# Binding a greasy, arginine-rich surface on a DUF956 family protein

The target is a DUF956 family protein from Lactococcus, and the site on it sets two problems at once. Aliphatic and aromatic side chains offer a binder something greasy to bury, but lysines and arginines crowd around them. A binder has to cover the first without mishandling the second. The structures and binding outcomes described here all came from a prediction model; none was measured.

Target sequence: MVESLNTVHDHVVDAVFISGFAKYGQIMVGDRAFEFFKNGNPNDHFAFRWSEIEKIEVEVHGEKVGRFFALILENHQKLRFSSNQTGPLMRVIRDRIGNEKIIKAPTFGRSLTKLFRKRRKS

Starting binder, a 64-residue minibinder: NKDEQKKFEKIMKLLTKLVVKKGGKVDVKELEKVIKKQGASPEQTKDMVKIFMMIVEDALEFAN

The predicted pose of the binder on its target:
């Protein structure tokens, strides 16, 4: 019933949209847009054309891409997501918006990562 | 909205500090108490625990 804005579907991944709630669904990226479709309710979706996205902040652990990222829209709205496929997804998105718009950021969990490393060594 | 985004970030930082203070121990009841104190609904509290556990799991994966 709900139709995609994209005519070419480059990549589809399972993801969680984080808004104070955890909305499980799928991200589809393609020729026109970044789209999110919530599981169990196909009418509960949103899409942003590539021209509406200023940049993407991807959370990294050193040089390795973690699961979290955020869209920063041209209206300064920030949308947070989590996926097991964030790395592959970012490579596909890079082809659409350019590498300069994908910004690396440290994770919230950086102090936890350091703590867990310390515990494993002791 | 932007106020909800800032509240979410504040809560995640508070939960991180709690777990670090506890030496890496994750106690769901303590997490929920912190989240509820910040004014979250029962549904939001449940979801924010799930999101925080994703942060913990991500940190464990990359701790190696």
């Amino acid at each position: 019933m709900v139709e995609s804005l994209n005519t070419v579907h480059d990549h589809v991944v399972d993801a969680v949209f984080i808004s104070g709630f955890a909305k499980y669904g799928q991200i589809m990226v393609g020729d026109r847009a970044f789209e999110f479709f919530k599981n169990g309710n196909p009418n509960d979706h949103f899409a942003f054309r590539w021209s509406e996205i200023e940049k993407i902040e991807v959370e990294v652990h050193g040089e390795k891409v973690g699961r979290f990222f955020a869209l920063i829209l041209e209206n300064h709205q920030k949308l947070r997501f989590s996926s097991n496929q964030t790395g592959p997804l970012m490579r596909v998105i890079r082809d659409r918006i350019g590498n300069e718009k994908i910004i690396k950021a440290p994770t919230f969990g950086r102090s936890l990562t350091k703590l867990f490393r310390k515990r494993r060594k002791s | 909205n932007k106020d909800e985004q800032k509240k979410f970030e504040k809560i995640m930082k508070l939960l991180t500090k709690l777990v670090v203070k506890k030496g890496g121990k994750v106690d769901v009841k303590e997490l929920e108490k912190v989240i509820k104190k910040q004014g979250a609904s029962p549904e939001q509290t449940k979801d924010m625990v799930k999101i925080f556990m994703m942060i913990v799991e991500d940190a464990l994966e990359f701790a190696n």

The binder met the target mainly through its first and third helices. On helix 1, F8 lay against the target's I18 and R80, E9 formed salt bridges with the target's K78 and R80, and T16 and V19 covered its L112. On helix 3, D47, I51, M54 and I55 ran along a patch made by the target's F21, A22, Y24 and F68, while V56, A59, L60 and A63 gathered around its F116. F62, near the end of that helix, sat by the target's H61, K64 and G66. This design was the first baseline.

## L60→F

L60 sits late in helix 3, where its side chain rested against the target's F116. The swap put an aromatic ring in place of the branched aliphatic chain.

The variant was expected to be a much weaker binder than the baseline, which stayed in place. The model could not settle on a reliable arrangement, so no new contacts can be read. Phenylalanine is just as greasy as leucine, so its larger, flat ring may simply have fitted poorly here.

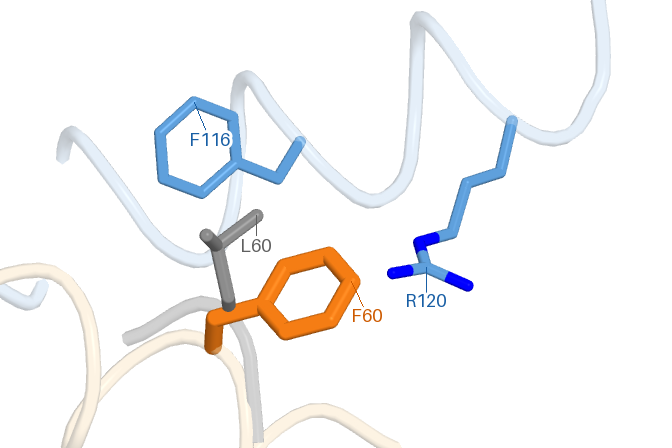
Close-up of L60→F, laid onto the earlier design's pose, with the old side chain in gray, the new one in orange and the target's F116 and R120 in blue. Only one of the repeated predictions is pictured each time, with dashes for its possible hydrogen bonds; only those that persist from model to model count as bonds in the text.

## M48→Y/V56→E/F62→M

All three positions are on helix 3. M48 touched the target's G20, and V56 lay against its F116. F62 covered H61, K64 and G66 of the target, while its backbone hydrogen-bonded to the target's R117.

Predicted affinity decreased sharply, and the baseline was kept. The binder settled in a different pose, in which Y48 had no lasting contact with the target, E56 only grazed its L115 and M62 only grazed its G20. Placing a charged glutamate where valine had met a phenylalanine probably hurt, but the three swaps came together and the blame cannot be divided.

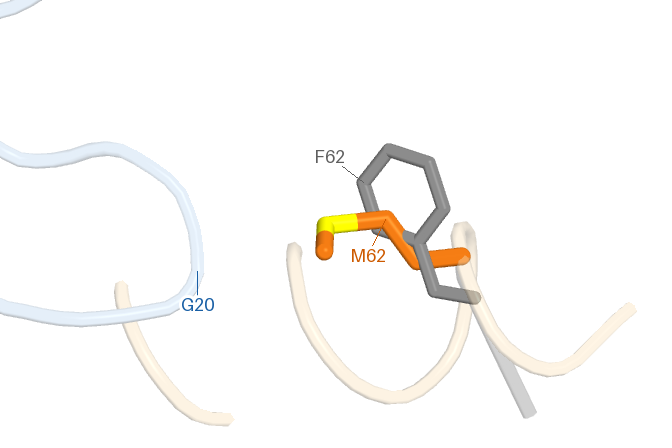
Close-up of F62→M, with the old binder laid onto the new pose and the target's G20 drawn.

## F62→I

Here F62 changed alone, from an aromatic ring to a smaller aliphatic side chain, at the spot beside the target's H61, K64 and G66.

The variant underperformed the baseline in silico, by a plain margin, and was not carried forward. I62 still touched the target's H61 and picked up T113, and the backbone hydrogen bond to R117 survived, but the contacts with K64 and G66 were gone. The likely reason is size: isoleucine covers less surface than phenylalanine.

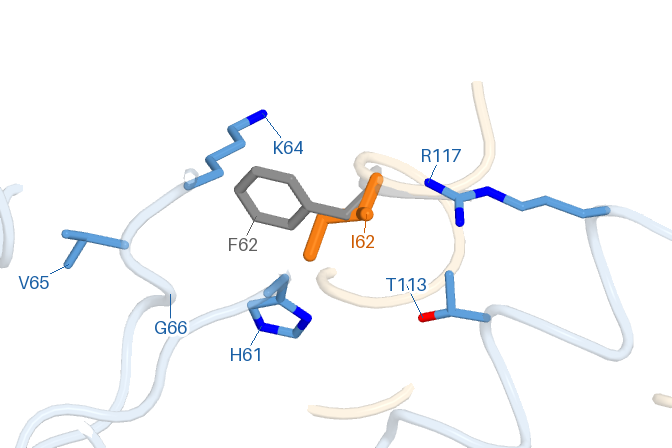
Close-up of F62→I, with the target's H61, K64, V65, G66, T113 and R117 drawn.

## A59→V

A59 is a small residue on helix 3, tucked against the target's L112, T113 and F116. Valine adds two methyl groups.

The swap was predicted to be very harmful, and the baseline stood. Locally nothing looked lost: V59 kept all three contacts and added the target's G109. The damage showed elsewhere. F8 moved from the target's R80 to its G20, E9 lost its salt bridge with K78, and E43 came away from F21. The extra bulk may have shifted the binder slightly at a tight spot, costing contacts at a distance.

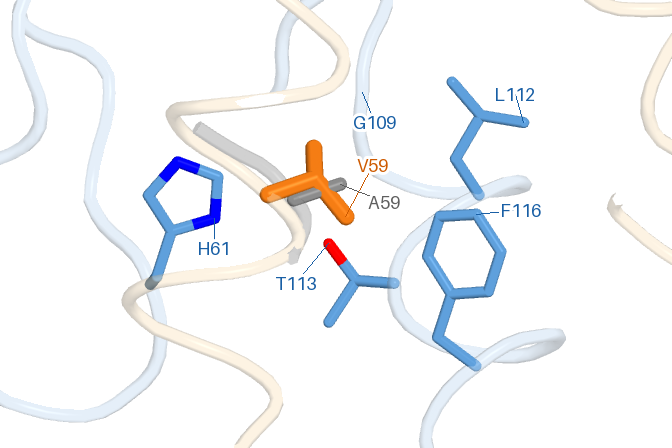
Close-up of A59→V, with the target's H61, G109, L112, T113 and F116 drawn.

## E9→K/V20→A/F62→I

Two of these swaps are on helix 1. E9 held salt bridges with the target's K78 and R80 and also lay along its F108, and V20 touched its S111. The third repeated F62→I on helix 3.

Predicted affinity was far lower than the baseline's, and none of the swaps was kept. No trustworthy pose emerged, so there are no new contacts to compare. Reversing the charge at position 9 would set a lysine facing a lysine and an arginine, a plausible source of repulsion. F62→I had already looked harmful alone, however, and V20→A was never separated from the others.

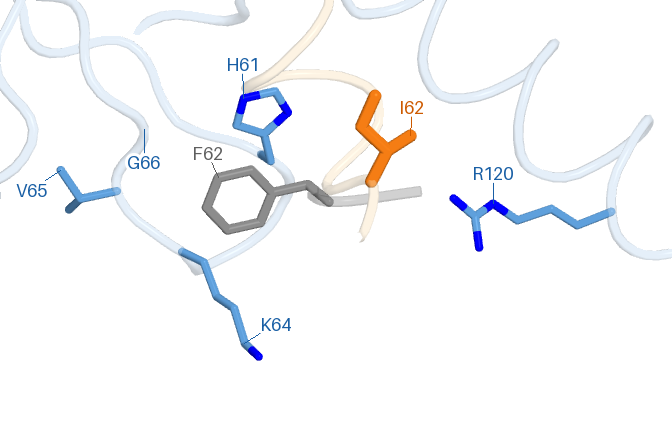
Close-up of F62→I, laid onto the earlier design's pose, with the target's H61, K64, V65, G66 and R120 drawn.

## E9→V/D47→E/F62→Y

This variant removed the charge at E9, lengthened the acid at D47 and added a hydroxyl to the ring at F62. In the baseline, D47 touched the target's F21 and A22 and its side chain hydrogen-bonded to the backbone of A22.

The result was expected to be a weaker binder, and the baseline did not change. V9 had no steady contact with the target. E47 reached its Y24 instead, touching it and hydrogen-bonding to it. Y62 kept H61 and the backbone hydrogen bond to R117 but lost K64 and G66. E43 also left F21, and the binder's D58 came close to the target's E59, which has the same charge. Losing the salt bridges at position 9 probably contributed, though the trio cannot be untangled.

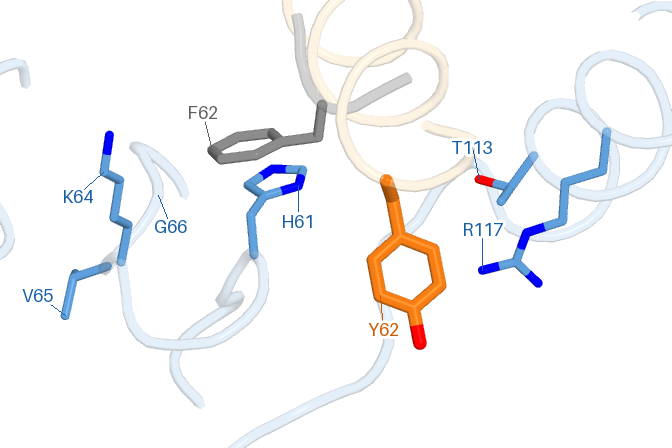
Close-up of F62→Y, with the target's H61, K64, V65, G66, T113 and R117 drawn.

## F52→W

F52, on helix 3, made only a marginal contact with the target's L112. Tryptophan is the larger aromatic.

Even so, the swap was predicted to be severely harmful, and the baseline was retained. The model gave no dependable placement. So slight a contact does not explain so large a loss. The wider ring may have disturbed the binder's own packing, but the contacts cannot show that.

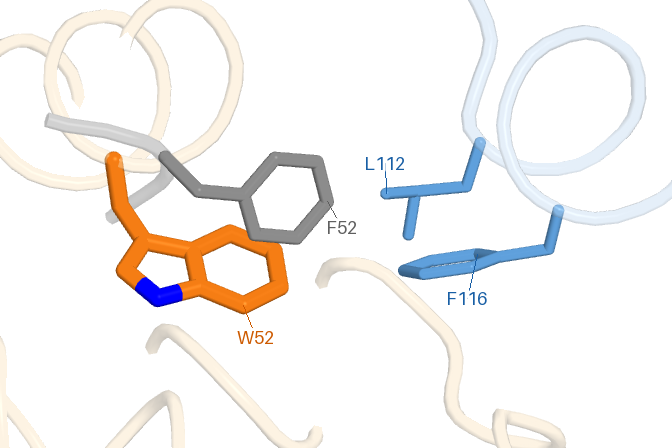
Close-up of F52→W, with the target's L112 and F116 drawn.

## I55→M/D58→L/A59→L

Three helix 3 positions changed together. I55 lay against the target's F68 and F108. D58 hydrogen-bonded to its H61 and also touched R67, and A59 sat by L112, T113 and F116.

Predicted affinity decreased, and the baseline remained. The binder took up another pose: M55 met the target's F21, L58 met I18, S19 and R80, and L59 met G20. Swapping a polar acid for leucine and enlarging the small alanine could both have favored this shift, but the variant does not say which mattered.

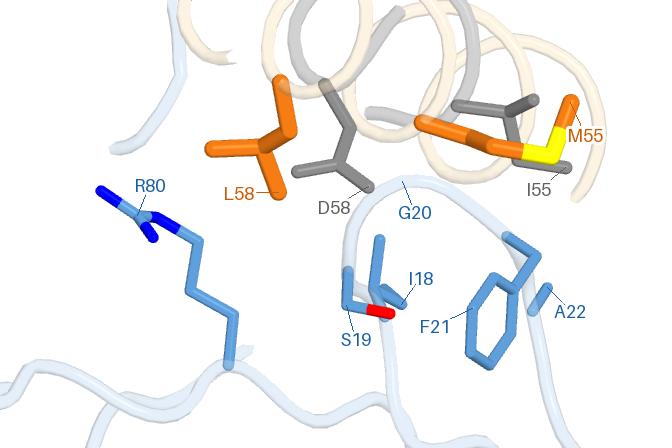
Close-up of D58→L and I55→M, with the old binder laid onto the new pose and the target's I18, S19, G20, F21, A22 and R80 drawn.

## F8→D/K13→E/I55→S

Two helix 1 residues became acids: F8, which lay against the target's I18 and R80, and K13, which lay against its F108. On helix 3, I55, which touched F68 and F108, became a small polar serine.

This variant outperformed the baseline in silico by a large margin, and all three swaps were carried forward. D8 hydrogen-bonded to the backbone of the target's G20, E13 kept the contact with F108, and S55 kept F68 but not F108. Elsewhere, I51 gained F68, M54 gained R67, and E57 formed a salt bridge with R67. There were costs: E9 let go of R80 while holding K78, and M48 lost G20. Shifting the binder's charge toward negative plausibly suited so basic a surface, but no single swap can take the credit.

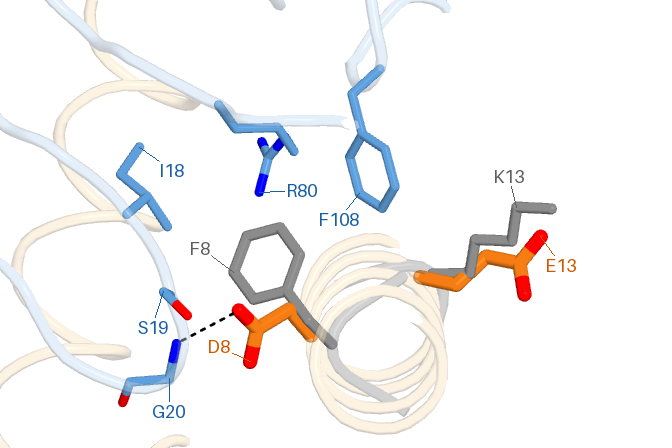
Close-up of F8→D and K13→E, with the target's I18, S19, G20, R80 and F108 drawn.

## E43→L

E43, near the start of helix 3, lay against the target's F21. Leucine replaced its charge with a greasy side chain.

The variant was expected to be a far weaker binder than the new baseline, which was kept. The binder moved to a different pose, and L43 found no stable partner on the target. A greasy residue might have been thought welcome beside a phenylalanine, so the contacts leave this loss unexplained.

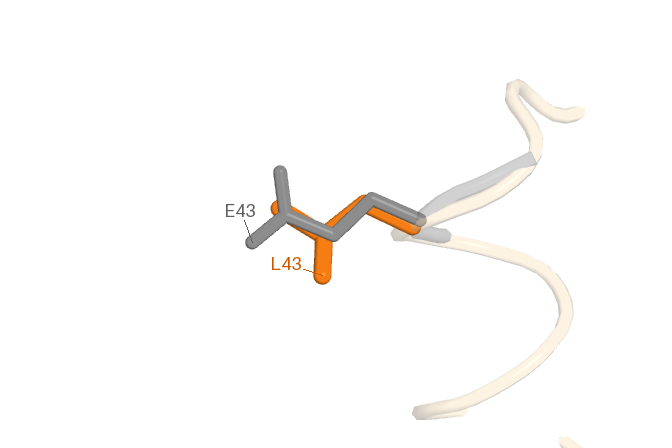
Close-up of E43→L, with the old binder laid onto the new pose and no target residue close enough to be drawn.

## A59→R

In the current baseline, A59 touched the target's L112 and F116. Arginine brought a long side chain and a positive charge to that small space.

Predicted affinity fell steeply, and the swap was dropped. No credible pose was found. Size is the simplest explanation, since the much smaller step to valine had also looked costly here, and a positive charge so near the target's own arginines may have added to it.

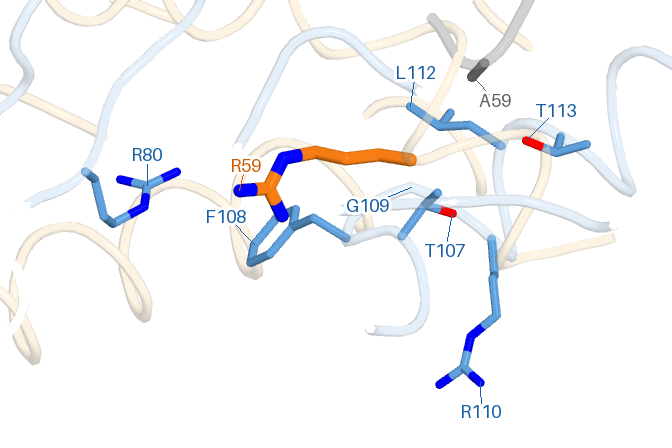
Close-up of A59→R, laid onto the earlier design's pose, with the target's R80, T107, F108, G109, R110, L112 and T113 drawn.

## E9→L

E9 now held a salt bridge with the target's K78. Leucine is similar in size but has no charge.

The swap was predicted to be strongly harmful, and the baseline held. The model no longer placed the binder with any certainty. The likely reason is the missing negative charge, which left the target's basic residues here without a partner.

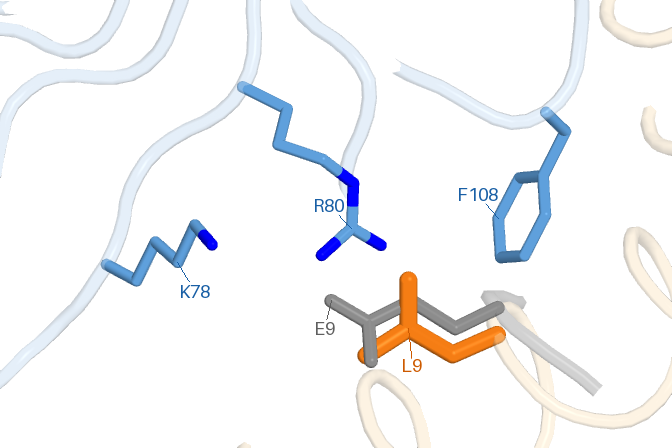
Close-up of E9→L, with the target's K78, R80 and F108 drawn.

## Q5→R/A59→V/L60→I

Q5, near the start of helix 1, lay against the target's K78. On helix 3, A59 touched the target's L112 and F116, and L60 touched its F116.

Taken together, these swaps gave a much lower predicted affinity, and the baseline was unchanged. Again no firm pose came out. A59→V had looked harmful by itself in the earlier baseline, and an arginine at position 5 would bring positive charge toward a lysine. Either could have contributed, and the variant does not separate them.

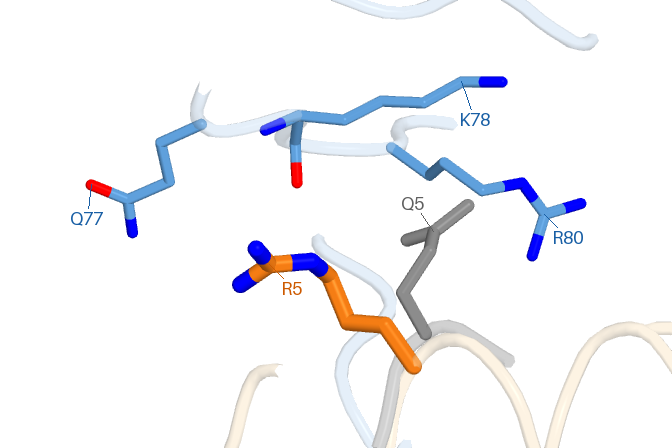
Close-up of Q5→R, laid onto the earlier design's pose, with the target's Q77, K78 and R80 drawn.

## E57→D

E57, on helix 3, formed a salt bridge with the target's R67. Aspartate keeps the charge on a shorter side chain.

The variant underperformed in silico, plainly though not drastically, and was left behind. D57 made no lasting contact with the target, and the salt bridge was gone. With the charge unchanged, the shorter reach is the probable cause.

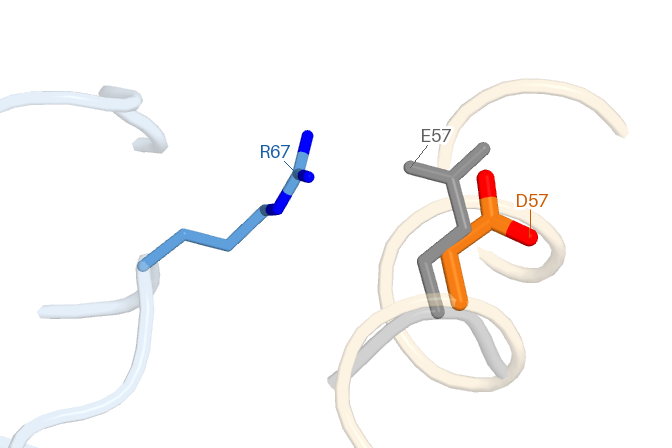
Close-up of E57→D, with the target's R67 drawn.

## D8→Y

D8, on helix 1, hydrogen-bonded through its side chain to the backbone of the target's G20. Tyrosine gave up the charge for a large aromatic ring with a hydroxyl.

Predicted affinity increased, and the swap was carried forward. Y8 lay across the target's I18, R80 and F108. Nearby, Q5 gained hydrogen bonds to R80 and to the backbone of K78, and E9 regained a salt bridge with R80. The broad ring probably covers this mixed surface better than a short acid can.

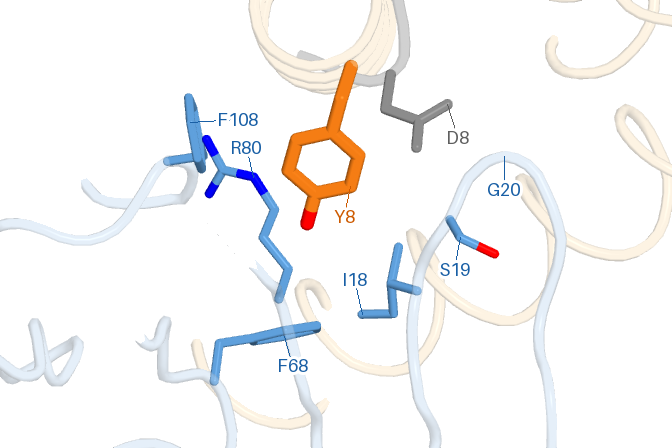
Close-up of D8→Y, with the target's I18, S19, G20, F68, R80 and F108 drawn.

## L60→I

L60 still rested against the target's F116. This swap isolated a change between two aliphatic side chains of equal size.

It was predicted to be harmless, with affinity about level with the baseline's, and the baseline kept its leucine. I60 held the contact with F116, and the backbone of A59 gained a hydrogen bond to the target's T113. Similar size and greasiness probably explain the near tie.

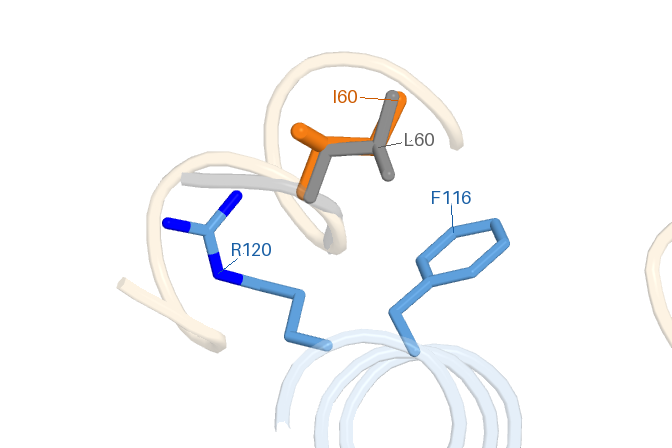
Close-up of L60→I, with the target's F116 and R120 drawn.

## E9→Q/D58→E/F62→L

In this baseline, E9 bridged to the target's R80 and lay along its F108. D58 formed a salt bridge with R67 and hydrogen-bonded to that residue's backbone. F62 covered H61, K64, V65, G66, T107 and T113.

The variant was expected to be a much weaker binder, and nothing was carried forward. Q9 kept F108 but lost the salt bridge. E58 gained a hydrogen bond to H61 and kept the one to the backbone of R67, but its salt bridge was gone too. L62 retained only H61, K64 and the backbone hydrogen bond to R117. I51 and M54 also lost F68. Fewer charge pairs and a smaller side chain at position 62 both fit the result, in unknown shares.

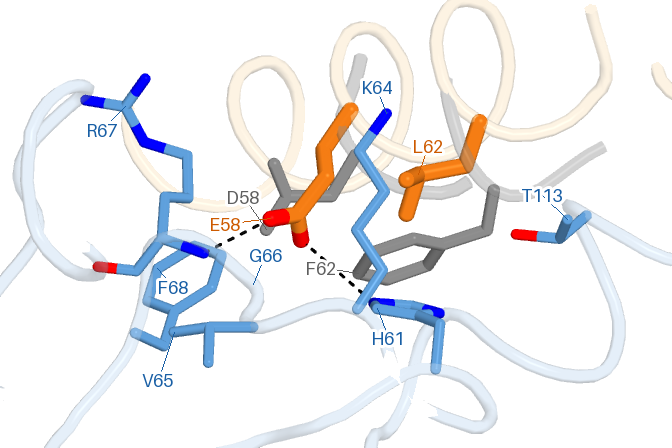
Close-up of F62→L and D58→E, with the target's H61, K64, V65, G66, R67, F68 and T113 drawn.

## E9→D/M54→F/F62→L

E9 was shortened without losing its charge. M54, which touched the target's R67 and F68, became aromatic, and F62 became leucine again.

Predicted affinity was again far lower, and the baseline stayed. No reliable pose was available to show what the new residues did. A shorter acid may not reach the target's R80, and leucine covers less than phenylalanine, but neither effect was isolated.

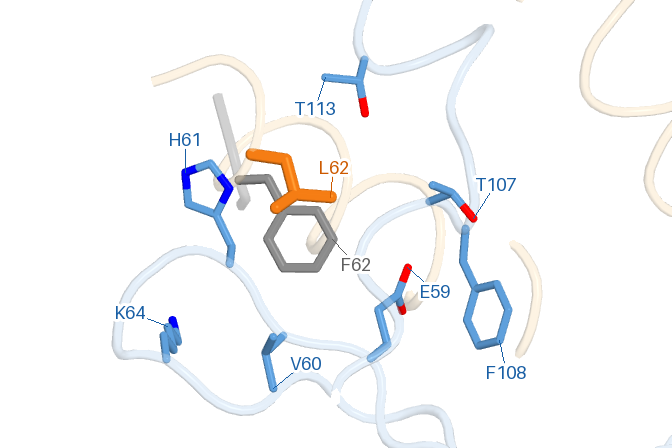
Close-up of F62→L, with the target's E59, V60, H61, K64, T107, F108 and T113 drawn.

## The design that led at the end

The best design in the run was the D8→Y variant. It differs from the starting binder by F8→Y, K13→E and I55→S, and its predicted affinity is far higher than the starting design's.

Final binder sequence: NKDEQKKYEKIMELLTKLVVKKGGKVDVKELEKVIKKQGASPEQTKDMVKIFMMSVEDALEFAN

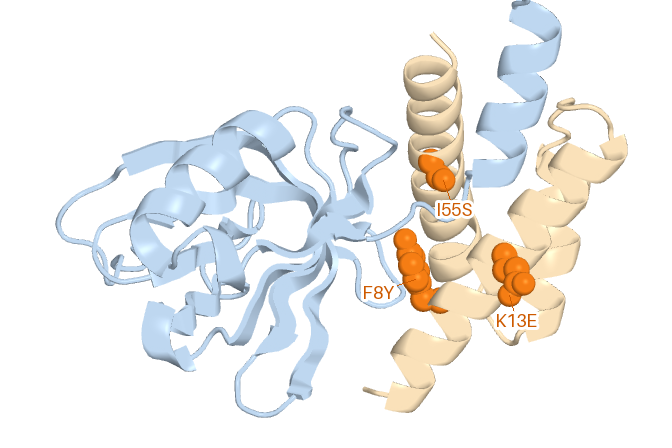
The whole final complex, with the target in pale blue, the binder in pale orange and the side chains that differ from the start shown as orange spheres.

## What this target wants from a binder

The predictions favor a binder that answers the target's positive charge with well-placed acids and covers its greasy patches with side chains of the right size.

On helix 1, position 9 favors glutamate, facing the target's K78 and R80. Leucine alone looked very costly, and every other replacement there came in a losing combination. Position 8 favors tyrosine over aspartate, against I18, R80 and F108; tyrosine was never compared directly with the original phenylalanine. Glutamate at 13 and serine at 55 arrived in a successful group, so their separate value is unknown.

On helix 3, position 57 favors glutamate, long enough to reach the target's R67. D58 also pairs with R67, though its replacements were tried only in company. Position 62 favors phenylalanine: isoleucine alone looked worse, and the other substitutes appeared only in losing groups. Position 59 favors alanine, since even valine looked too large. Position 60 accepts leucine or isoleucine against F116, but not phenylalanine.

The predictions advise against adding bulk at 59, giving up the acid at 9 or shortening the one at 57. E43 and F52 are also best left alone, although the contacts do not say why.